Binder edits against a YCII-related domain-containing protein

The target is a YCII-related domain-containing protein, or one domain of it: MKKFVVLYNAPQSAQSQMAESSPEAAQEGMKAWMEWASRAGNGIVDMGQPLGAGKEVSQSGTSDTTTSVGGYGILQAEDMDGALALLEGHPHLMMPGASIQVYETLDLPGM

The starting minibinder: MSRIKRARIAAEALLKALESEPSEEVAEEFKETIIELGGPQGPFILEAVERVAKEPDGKKHIRALLEIMIEGLKKMEANE

Predicted structure:
């Protein structure tokens, strides 16, 4: 099994709009999240955590990030196609403009 | 004890306390459970829950959310 870092991205306006949804919409969102986690099962290595505002450090200094990454997780699958299959129908993608970036972790050389 | 089982027990305890006029302490435990369970989605769910709790029928809405959580957690626990 290979491990994949996933980064949950969405515009700040979409995140605010989700939080302002009706009680019924909040209930449906919780249900969708629980159903996804159940389907993904052992494919979830780390459910992740929410992430606060990011900083970018370079030779020229430090600035705020331009990305809207609000969370991360770690999945496992046999390959990238398997990892992408785990994300099919993921509830995060219901937010307008939302996306999930997926990166395979690689072994260090000689390890 | 698994993270899923702990969350279910906490949610069931909060549901019971809600029917007995739960304190602000019980509300805080519920928030912590959402954050612990929801991973990257936790903050968005929590904001919706906090807004829902302030509505005139807040207790009713929180009860509905807890029932949904408990049902889902039982299914996840059965698949462990």
């Amino acid at each position: 099994m290979k491990k994949f870092v996933v980064l949950y991205n969405a515009p700040q306006s979409a995140q605010s709009q989700m939080a302002e949804s009706s009680p019924e919409a909040a209930q449906e969102g919780m249900k969708a999240w629980m159903e996804w986690a159940s389907r993904a099962g052992n494919g979830i290595v780390d459910m992740g955590q929410p992430l606060g505002a990011g900083k970018e450090v370079s030779q020229s200094g430090t600035s705020d990030t331009t990305t809207s990454v609000g969370g991360y997780g770690i999945l496992q699958a046999e390959d990238m196609d398997g990892a992408l299959a785990l994300l099919e129908g993921h509830p995060h993608l219901m937010m307008p403009g939302a996306s999930i970036q997926v990166y395979e972790t690689l072994d260090l050389p000689g390890m | 004890m698994s993270r899923i089982k702990r969350a279910r027990i906490a949610a069931e305890a909060l549901l019971k306390a809600l029917e007995s006029e739960p304190s602000e302490e019980v509300a805080e435990e519920f928030k912590e459970t959402i954050i612990e369970l929801g991973g990257p989605q936790g903050p968005f769910i929590l904001e919706a829950v906090e807004r829902v709790a302030k509505e005139p029928d807040g207790k009713k809405h929180i009860r509905a959310l807890l029932e949904i959580m408990i049902e889902g957690l039982k299914k996840m626990e059965a698949n462990e």

All structures and binding effects here are computational predictions, not experimental measurements.

How does the binder mutant His61→Met + Leu65→Gln + Met76→Ile bind compared with the starting design? More weakly, the prediction says. The original side chains rest against target Pro23, Gln27 and the Ala37/Ser38 pair, respectively. The mutant cannot be placed reliably, so its contacts offer no explanation. The starting design remains the running best.

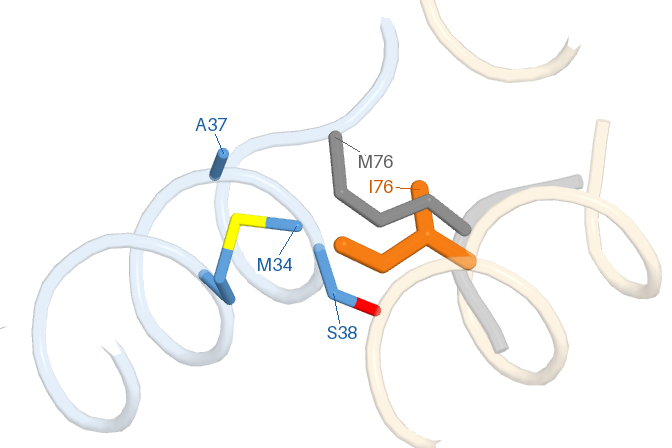
Met76→Ile by target Met34, Ala37 and Ser38, overlaid on the earlier pose, with the old side chain gray, the new orange and target residues blue. These views use one predicted model apiece and draw its polar contacts as dashes; the text follows the consensus of the predictions, so the two can differ.

Does Glu55→Met + His61→Met + Asn79→Thr bind less well than the running best? Yes, it is predicted to. Before the edits, binder Glu55 grazes target Pro23, His61 leans on that proline, and Asn79 hydrogen-bonds to target Ser38. Where the replacements sit is uncertain.

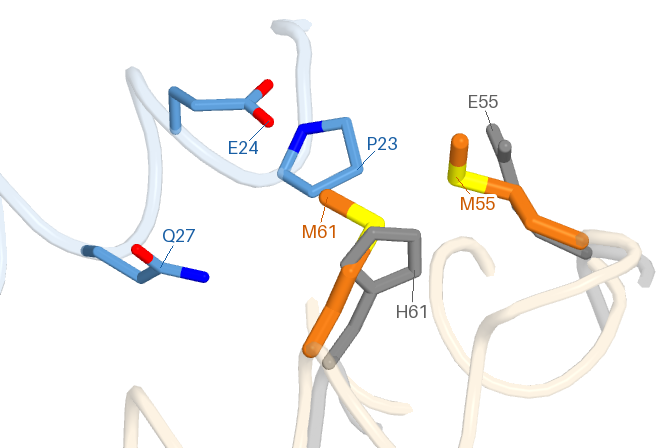
His61→Met and Glu55→Met near target Pro23, Glu24 and Gln27, overlaid on the earlier pose.

What does Glu47→Gln + Ala64→Gln + Gly72→Ser do to affinity? It reduces predicted affinity. Binder Glu47 originally meets target Ala19, while Ala64 and Gly72 skim target Gln27 and Met34. The edits remove a charge and enlarge two small residues, but no dependable structure shows which matters.

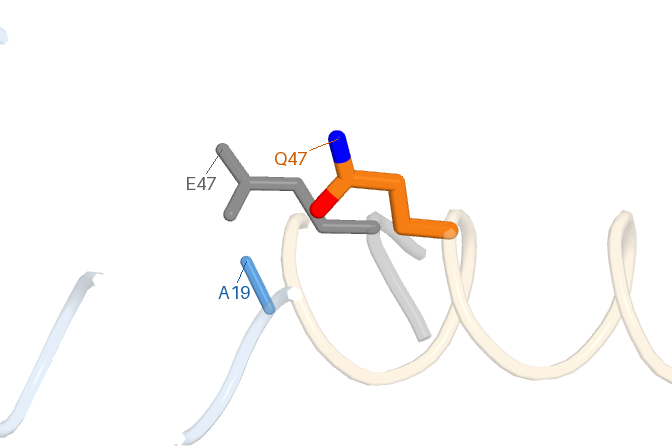
Glu47→Gln beside target Ala19.

What is the effect of Gln41→Ala + Ile68→Ser? Unfavourable: modelled binding suffers. In the running best, loop residue Gln41 lies against target Trp33 and hydrogen-bonds to target His92, while Ile68 spans target Gln27 and Lys31. Shorter side chains may forfeit those contacts, though the mutant's placement is unresolved.

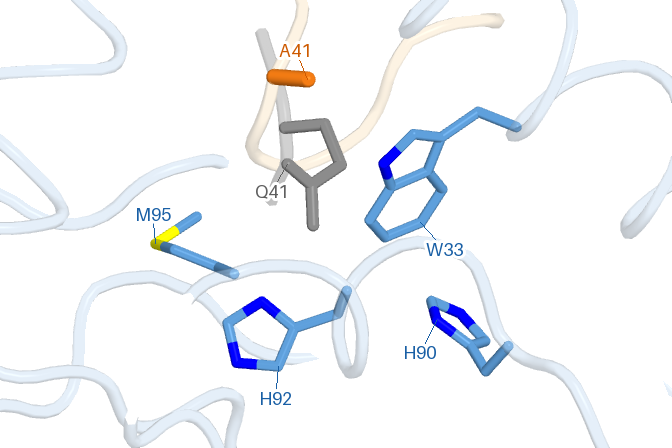
Gln41→Ala among target Trp33, His90, His92 and Met95.

Will Gly39→Ala + Phe44→Asp + Met69→Arg let the binder engage more strongly? No, less strongly in the prediction, with no trustworthy pose. Binder Gly39 originally brushes target residues 47–50, Phe44 meets target Gln15 and Met95, and Met69 meets target Met30. Charged replacements plausibly suit those greasy methionines poorly.

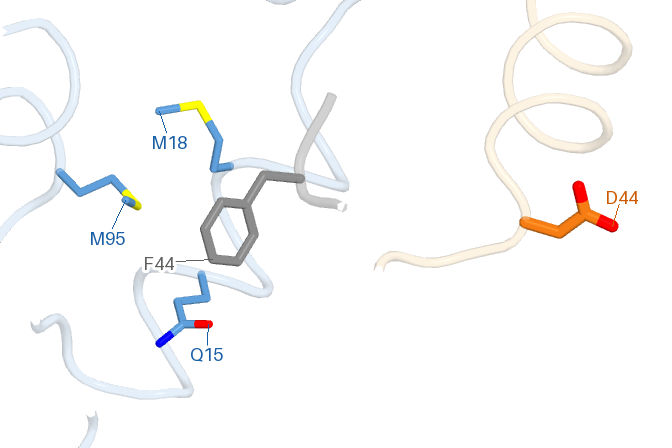
Phe44→Asp near target Gln15, Met18 and Met95, overlaid on the earlier pose.

Is Ala64→Leu + Met69→Phe a help, a hindrance or neither? A large help to predicted binding. In the binder's fourth helix, Leu64 presses on target Gln27, which alanine only skimmed. Phe69 keeps the contact with target Met30 and adds Met34, and aromatic rings generally pair well with methionine. Binder Gln41 loses its hydrogen bond to target His92, but the added nonpolar contact may outweigh that. Both edits carry forward.

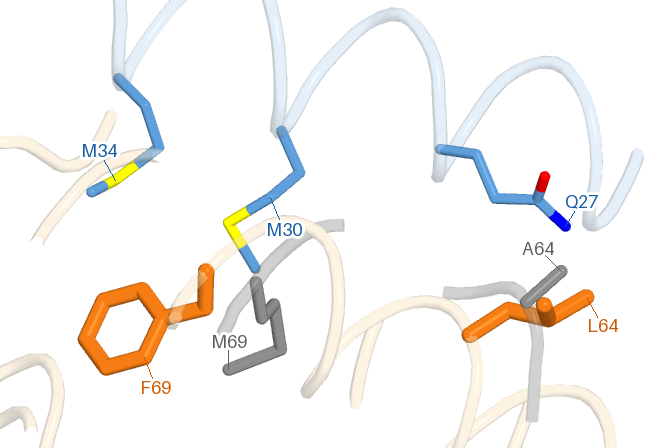
Met69→Phe and Ala64→Leu with target Gln27, Met30 and Met34.

How does Gly39→Lys + Ile45→Ser + Leu64→Ala compare with the running best? It is predicted to bind more tightly, in a shifted pose. Where glycine made only glancing contact, Lys39 lies along target Trp33 and forms a backbone-to-backbone hydrogen bond with target Gly48, perhaps anchoring the binder's loop. Binder position 45 trades target Met30 for Met18. The restored Ala64 still reaches target Gln27, suggesting leucine is dispensable there. All three edits are kept.

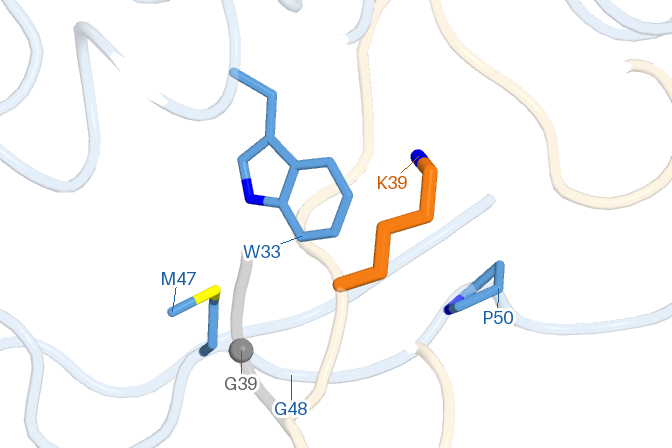
Gly39→Lys by target Trp33, Met47 and Gly48, with the earlier binder overlaid on the mutant's pose.

Does Arg3→Asn + Phe44→Met + Ala64→Gln bind less well? Yes, far less well in the prediction. Phe44, in the binder's third helix, covers target Ala26, Gly29, Met30 and Trp33, whereas methionine retains only Gly29 and Met30. Binder position 3 loses a faint touch on target Asp46. Gln64 adds a hydrogen bond to target Gln27, apparently too little to compensate.

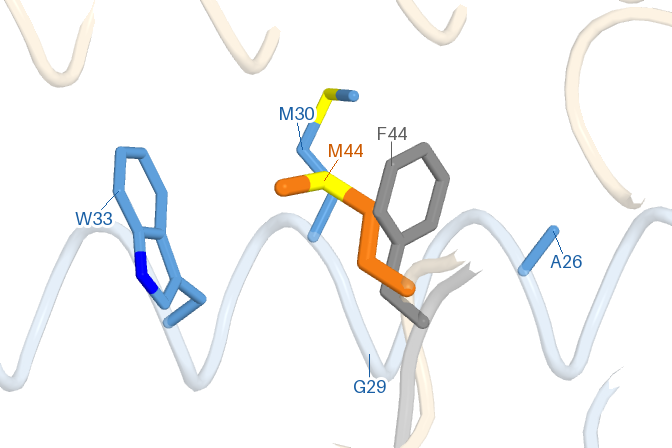
Phe44→Met against target Ala26, Gly29, Met30 and Trp33.

What does Glu47→Trp + Leu65→Tyr do to affinity? It sharply reduces computed affinity. Binder position 47 moves from target Ala19 to Met18. Tyr65 keeps leucine's neighbours and adds hydrogen bonds to the backbone of target Ala26 and Gln27. However, the pose shifts, and binder Ile34 and Ile35 lose their hold on target Trp33 and Gln49, so the local gains may cost more elsewhere.

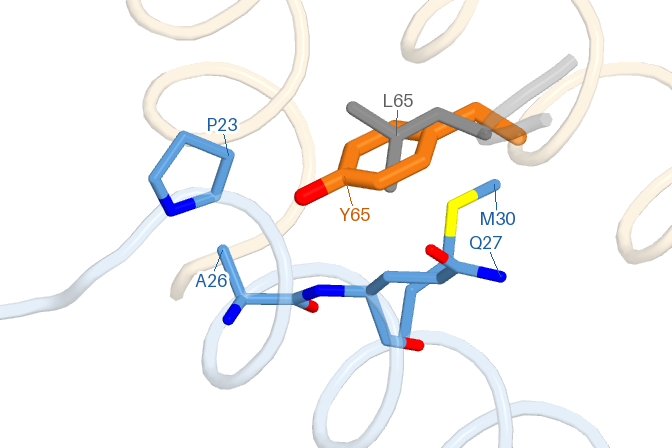
Leu65→Tyr beside target Pro23, Ala26, Gln27 and Met30.

How does Phe44→Ile + Ile68→Met affect binding? Very unfavourably, according to the prediction. Ile44 retains only target Met30 from the patch the ring covered, and Met68 keeps target Gln27 while losing Met30 and Lys31. Both replacements are hydrophobic, which suggests that shape matters as well as greasiness.

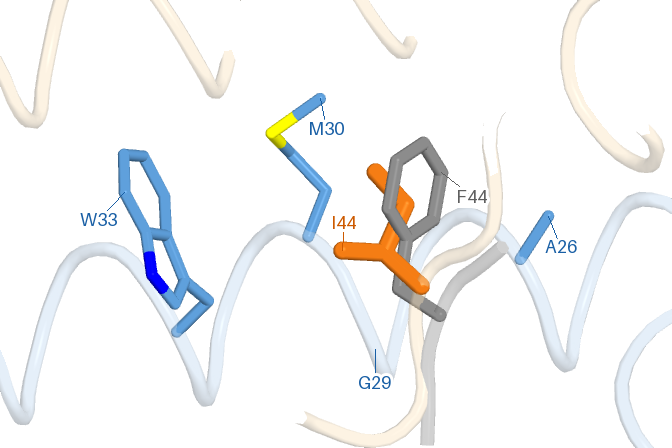
Phe44→Ile with target Ala26, Gly29, Met30 and Trp33.

Will Gly42→Phe + Leu65→Tyr make the binder engage more strongly? No, it is expected to engage far less strongly. In the running best, Gly42 sits just within reach of target Met18, Pro91, His92 and Met95, and Leu65 fits against target Ala26, Gln27 and Met30. Two added rings might crowd these sites, but no reliable pose confirms it.

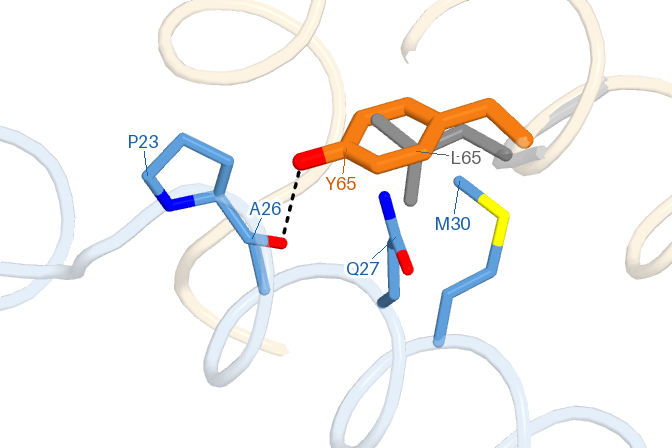
Leu65→Tyr near target Pro23, Ala26, Gln27 and Met30.

Does Ser45→Asn + Ala48→Ile + Ile68→Gln help or hinder? It greatly hinders predicted binding. Ile48 settles against target Met18, Ala19 and Ala26, but Asn45 loses serine's contact with that methionine. Polar Gln68 only grazes target Gln27, Met30 and Lys31, where isoleucine sat snugly. Binder Phe44 also parts from target Trp33, and together these losses seem to dominate.

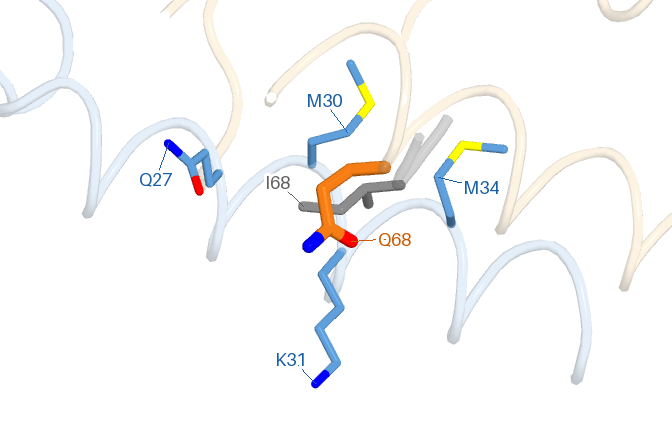
Ile68→Gln facing target Gln27, Met30, Lys31 and Met34.

How does the Glu47→Asp + Leu73→Lys + Asn79→Arg mutant bind compared with the running best? More weakly, as modelled. The shorter Asp47 no longer reaches target Ala19, Lys73 stays on target Met34, and Arg79 turns a light touch on target Ser38 into hydrogen bonds. The pose shifts and binder Lys39 lets go of target Trp33 and Gly48, possibly outweighing that gain.

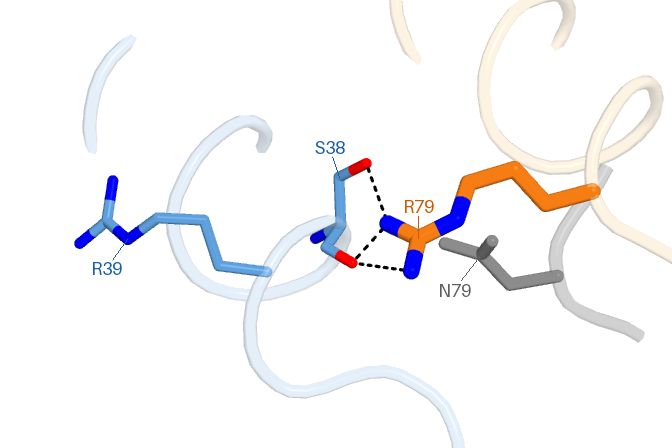
Asn79→Arg beside target Ser38 and Arg39.

Does Lys39→Gln + Glu47→Ser + Arg51→Val bind less well? Yes, predicted binding is much weaker. Gln39 lacks lysine's links to target Trp33 and Gly48. Ser47 and Val51 both meet target Met18 in a shifted pose, but valine's side chain cannot replace arginine's hydrogen bonds to the backbone of target Ala19 and Ser21. Losing both anchors is a plausible cause.

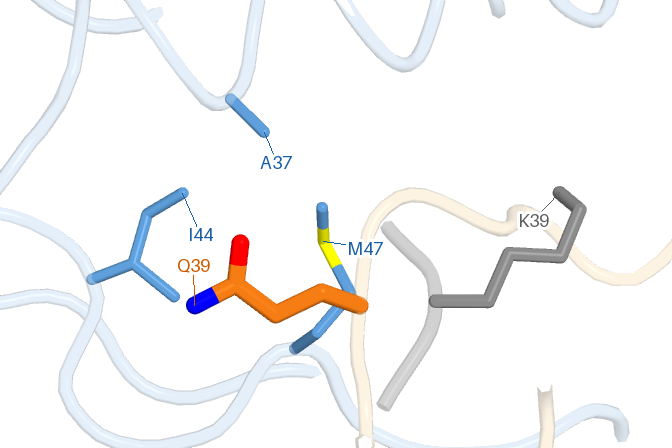
Lys39→Gln near target Ala37, Ile44 and Met47, with the earlier binder overlaid on the mutant's pose.

What does Ala64→Leu + Phe69→Ile + Asn79→Leu do to affinity? It lowers predicted affinity greatly. Leu64 still meets target Gln27, and Leu79 stays marginal at target Ser38. Ile69 keeps target Met30 and Met34 but misses Trp33, which the ring reached. Binder Phe44 also loses that tryptophan and Lys39 its backbone bond, so the damage may be spread across the interface.

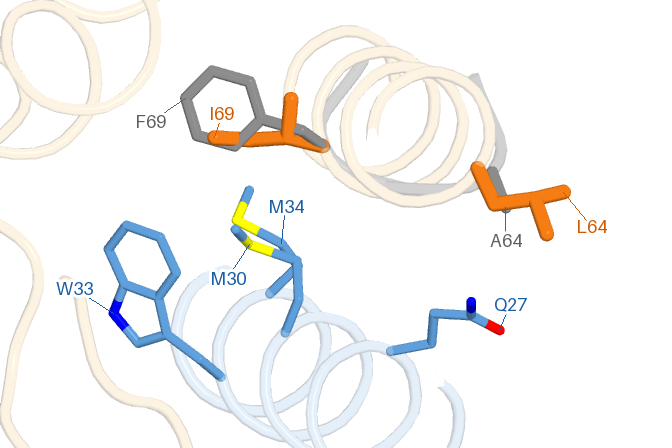
Phe69→Ile and Ala64→Leu with target Gln27, Met30, Trp33 and Met34.

What is the effect of Pro40→Ile + Lys75→Leu? Strongly unfavourable for computed binding. Ile40 retains target Trp33 and Met47 but loses Trp36, while binder position 75 scarcely reaches target Ser38 either way. Binder Ile34, Ile35 and Lys39 lose contacts too, suggesting that proline's rigid ring helps shape the loop.

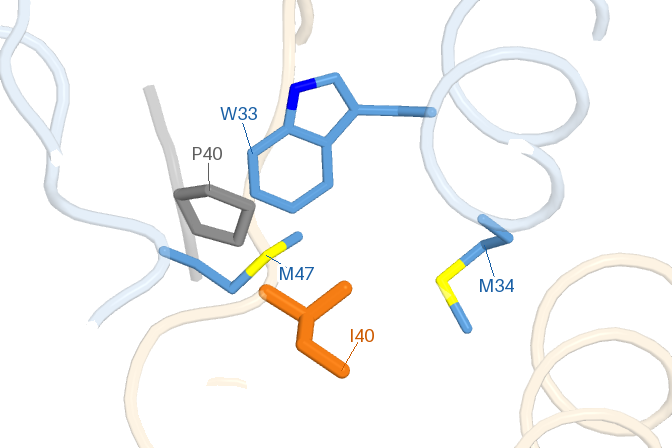
Pro40→Ile by target Trp33, Met34 and Met47, with the earlier binder overlaid on the mutant's pose.

Will Lys5→Glu + Gln41→Gly + Glu47→Trp let the binder engage more strongly? Yes, the prediction is stronger, and the pose shifts. Trp47 lays its broad ring against target Met18 and Pro50, replacing glutamate's contact with Ala19. Gly41 gives up glutamine's contacts with target Tyr8, Gln15, Gly70 and His92, while binder Pro40 gains a backbone hydrogen bond with target Met34. Binder position 5 makes no lasting contact before or after. Since Trp47 also appeared in a much weaker prediction alongside Tyr65, context seems to matter, and flexible glycine may let the loop resettle. All three edits carry forward.

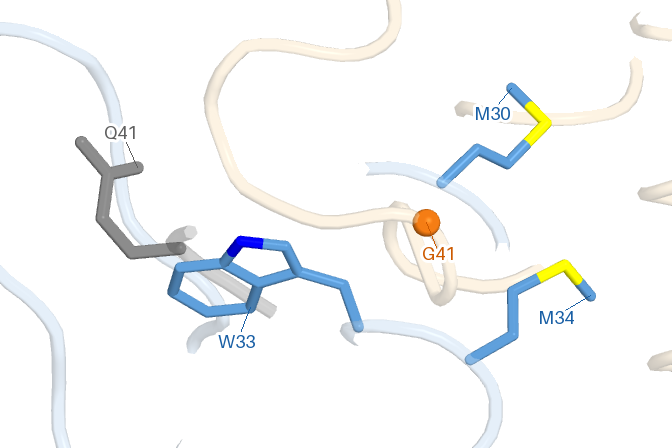
Gln41→Gly near target Met30, Trp33 and Met34, with the earlier binder overlaid on the mutant's pose.

Is Glu55→Val + Gly72→Arg a help, a hindrance or neither? A hindrance to predicted binding. Both positions previously made only slight contact. Now Val55 rests on target Pro23, and Arg72 lies against target Met34 and forms a salt bridge with target Glu35. Yet the binder shifts, breaking the hydrogen bonds from its Lys39 and Pro40 to target Gly48 and Met34, which may be the greater cost.

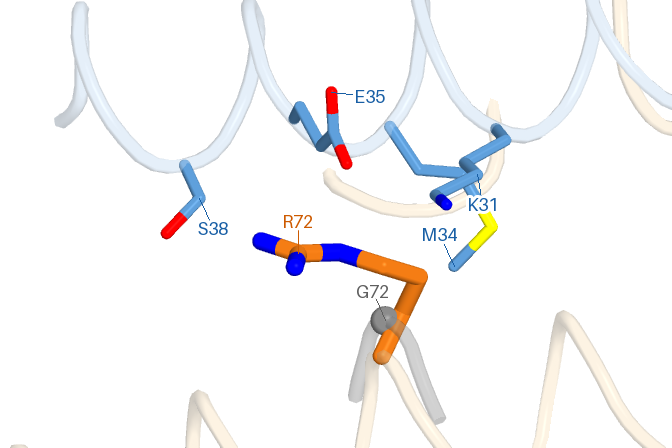
Gly72→Arg among target Lys31, Met34, Glu35 and Ser38.

How does Pro43→Arg + Phe44→Tyr + Phe69→Tyr compare with the running best? It is predicted to bind far more weakly. Arg43 trades target Met47 for Pro50 and a hydrogen bond to the target Gly70 backbone. Tyr44 keeps target Met18 but leaves Ala14, Gln17 and Pro50 for Ala26, Gly29, Met30 and Trp33. Tyr69 still meets target Met30 and Met34. Binder Lys39 and Pro40 again lose their hydrogen bonds, though no single edit can be blamed.

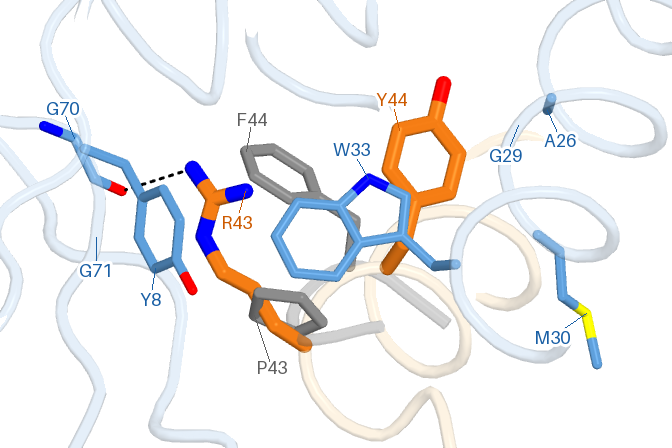
Pro43→Arg and Phe44→Tyr near target Ala26, Met30, Trp33 and Gly70.

The best design overall, predicted to bind far better than the start, carries Lys5→Glu + Gly39→Lys + Gln41→Gly + Ile45→Ser + Glu47→Trp + Met69→Phe: MSRIERARIAAEALLKALESEPSEEVAEEFKETIIELGKPGGPFSLWAVERVAKEPDGKKHIRALLEIFIEGLKKMEANE

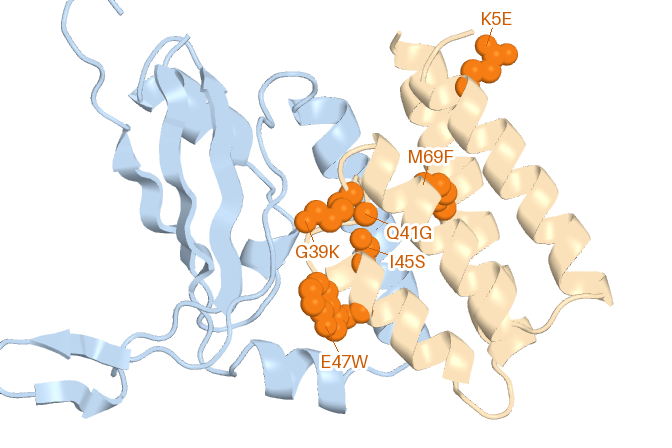
The whole final complex, with the target pale blue, the binder pale orange and side chains that differ from the start as orange spheres.

What does this target want from a binder? The predictions favour a fitted hydrophobic face along the target helix bearing Gln27, Met30 and Met34. The binder supplies it with aromatic Phe69, aliphatic Leu65, Ile68 and Leu73, and Met76. Small Ala64 suffices, and Asn79 hydrogen-bonds to target Ser38. A second patch, target Met18 and Pro50, takes the rings of binder Phe44 and Trp47, with Arg51 donating hydrogen bonds to the nearby target backbone. In the binder's loop, the favoured arrangement has Lys39 and Pro40 bonded to target Gly48 and Met34, a flexible Gly41, and Pro43 against target Trp33.

The predictions disfavour mutants that replace binder Phe44 or Phe69, even with similar residues, put polar or differently shaped side chains at 65 and 68, or remove the loop prolines. Because edits always come in groups, these are patterns rather than isolated effects. An added hydrogen bond or salt bridge repeatedly fails to improve predicted binding when established contacts are lost along with it.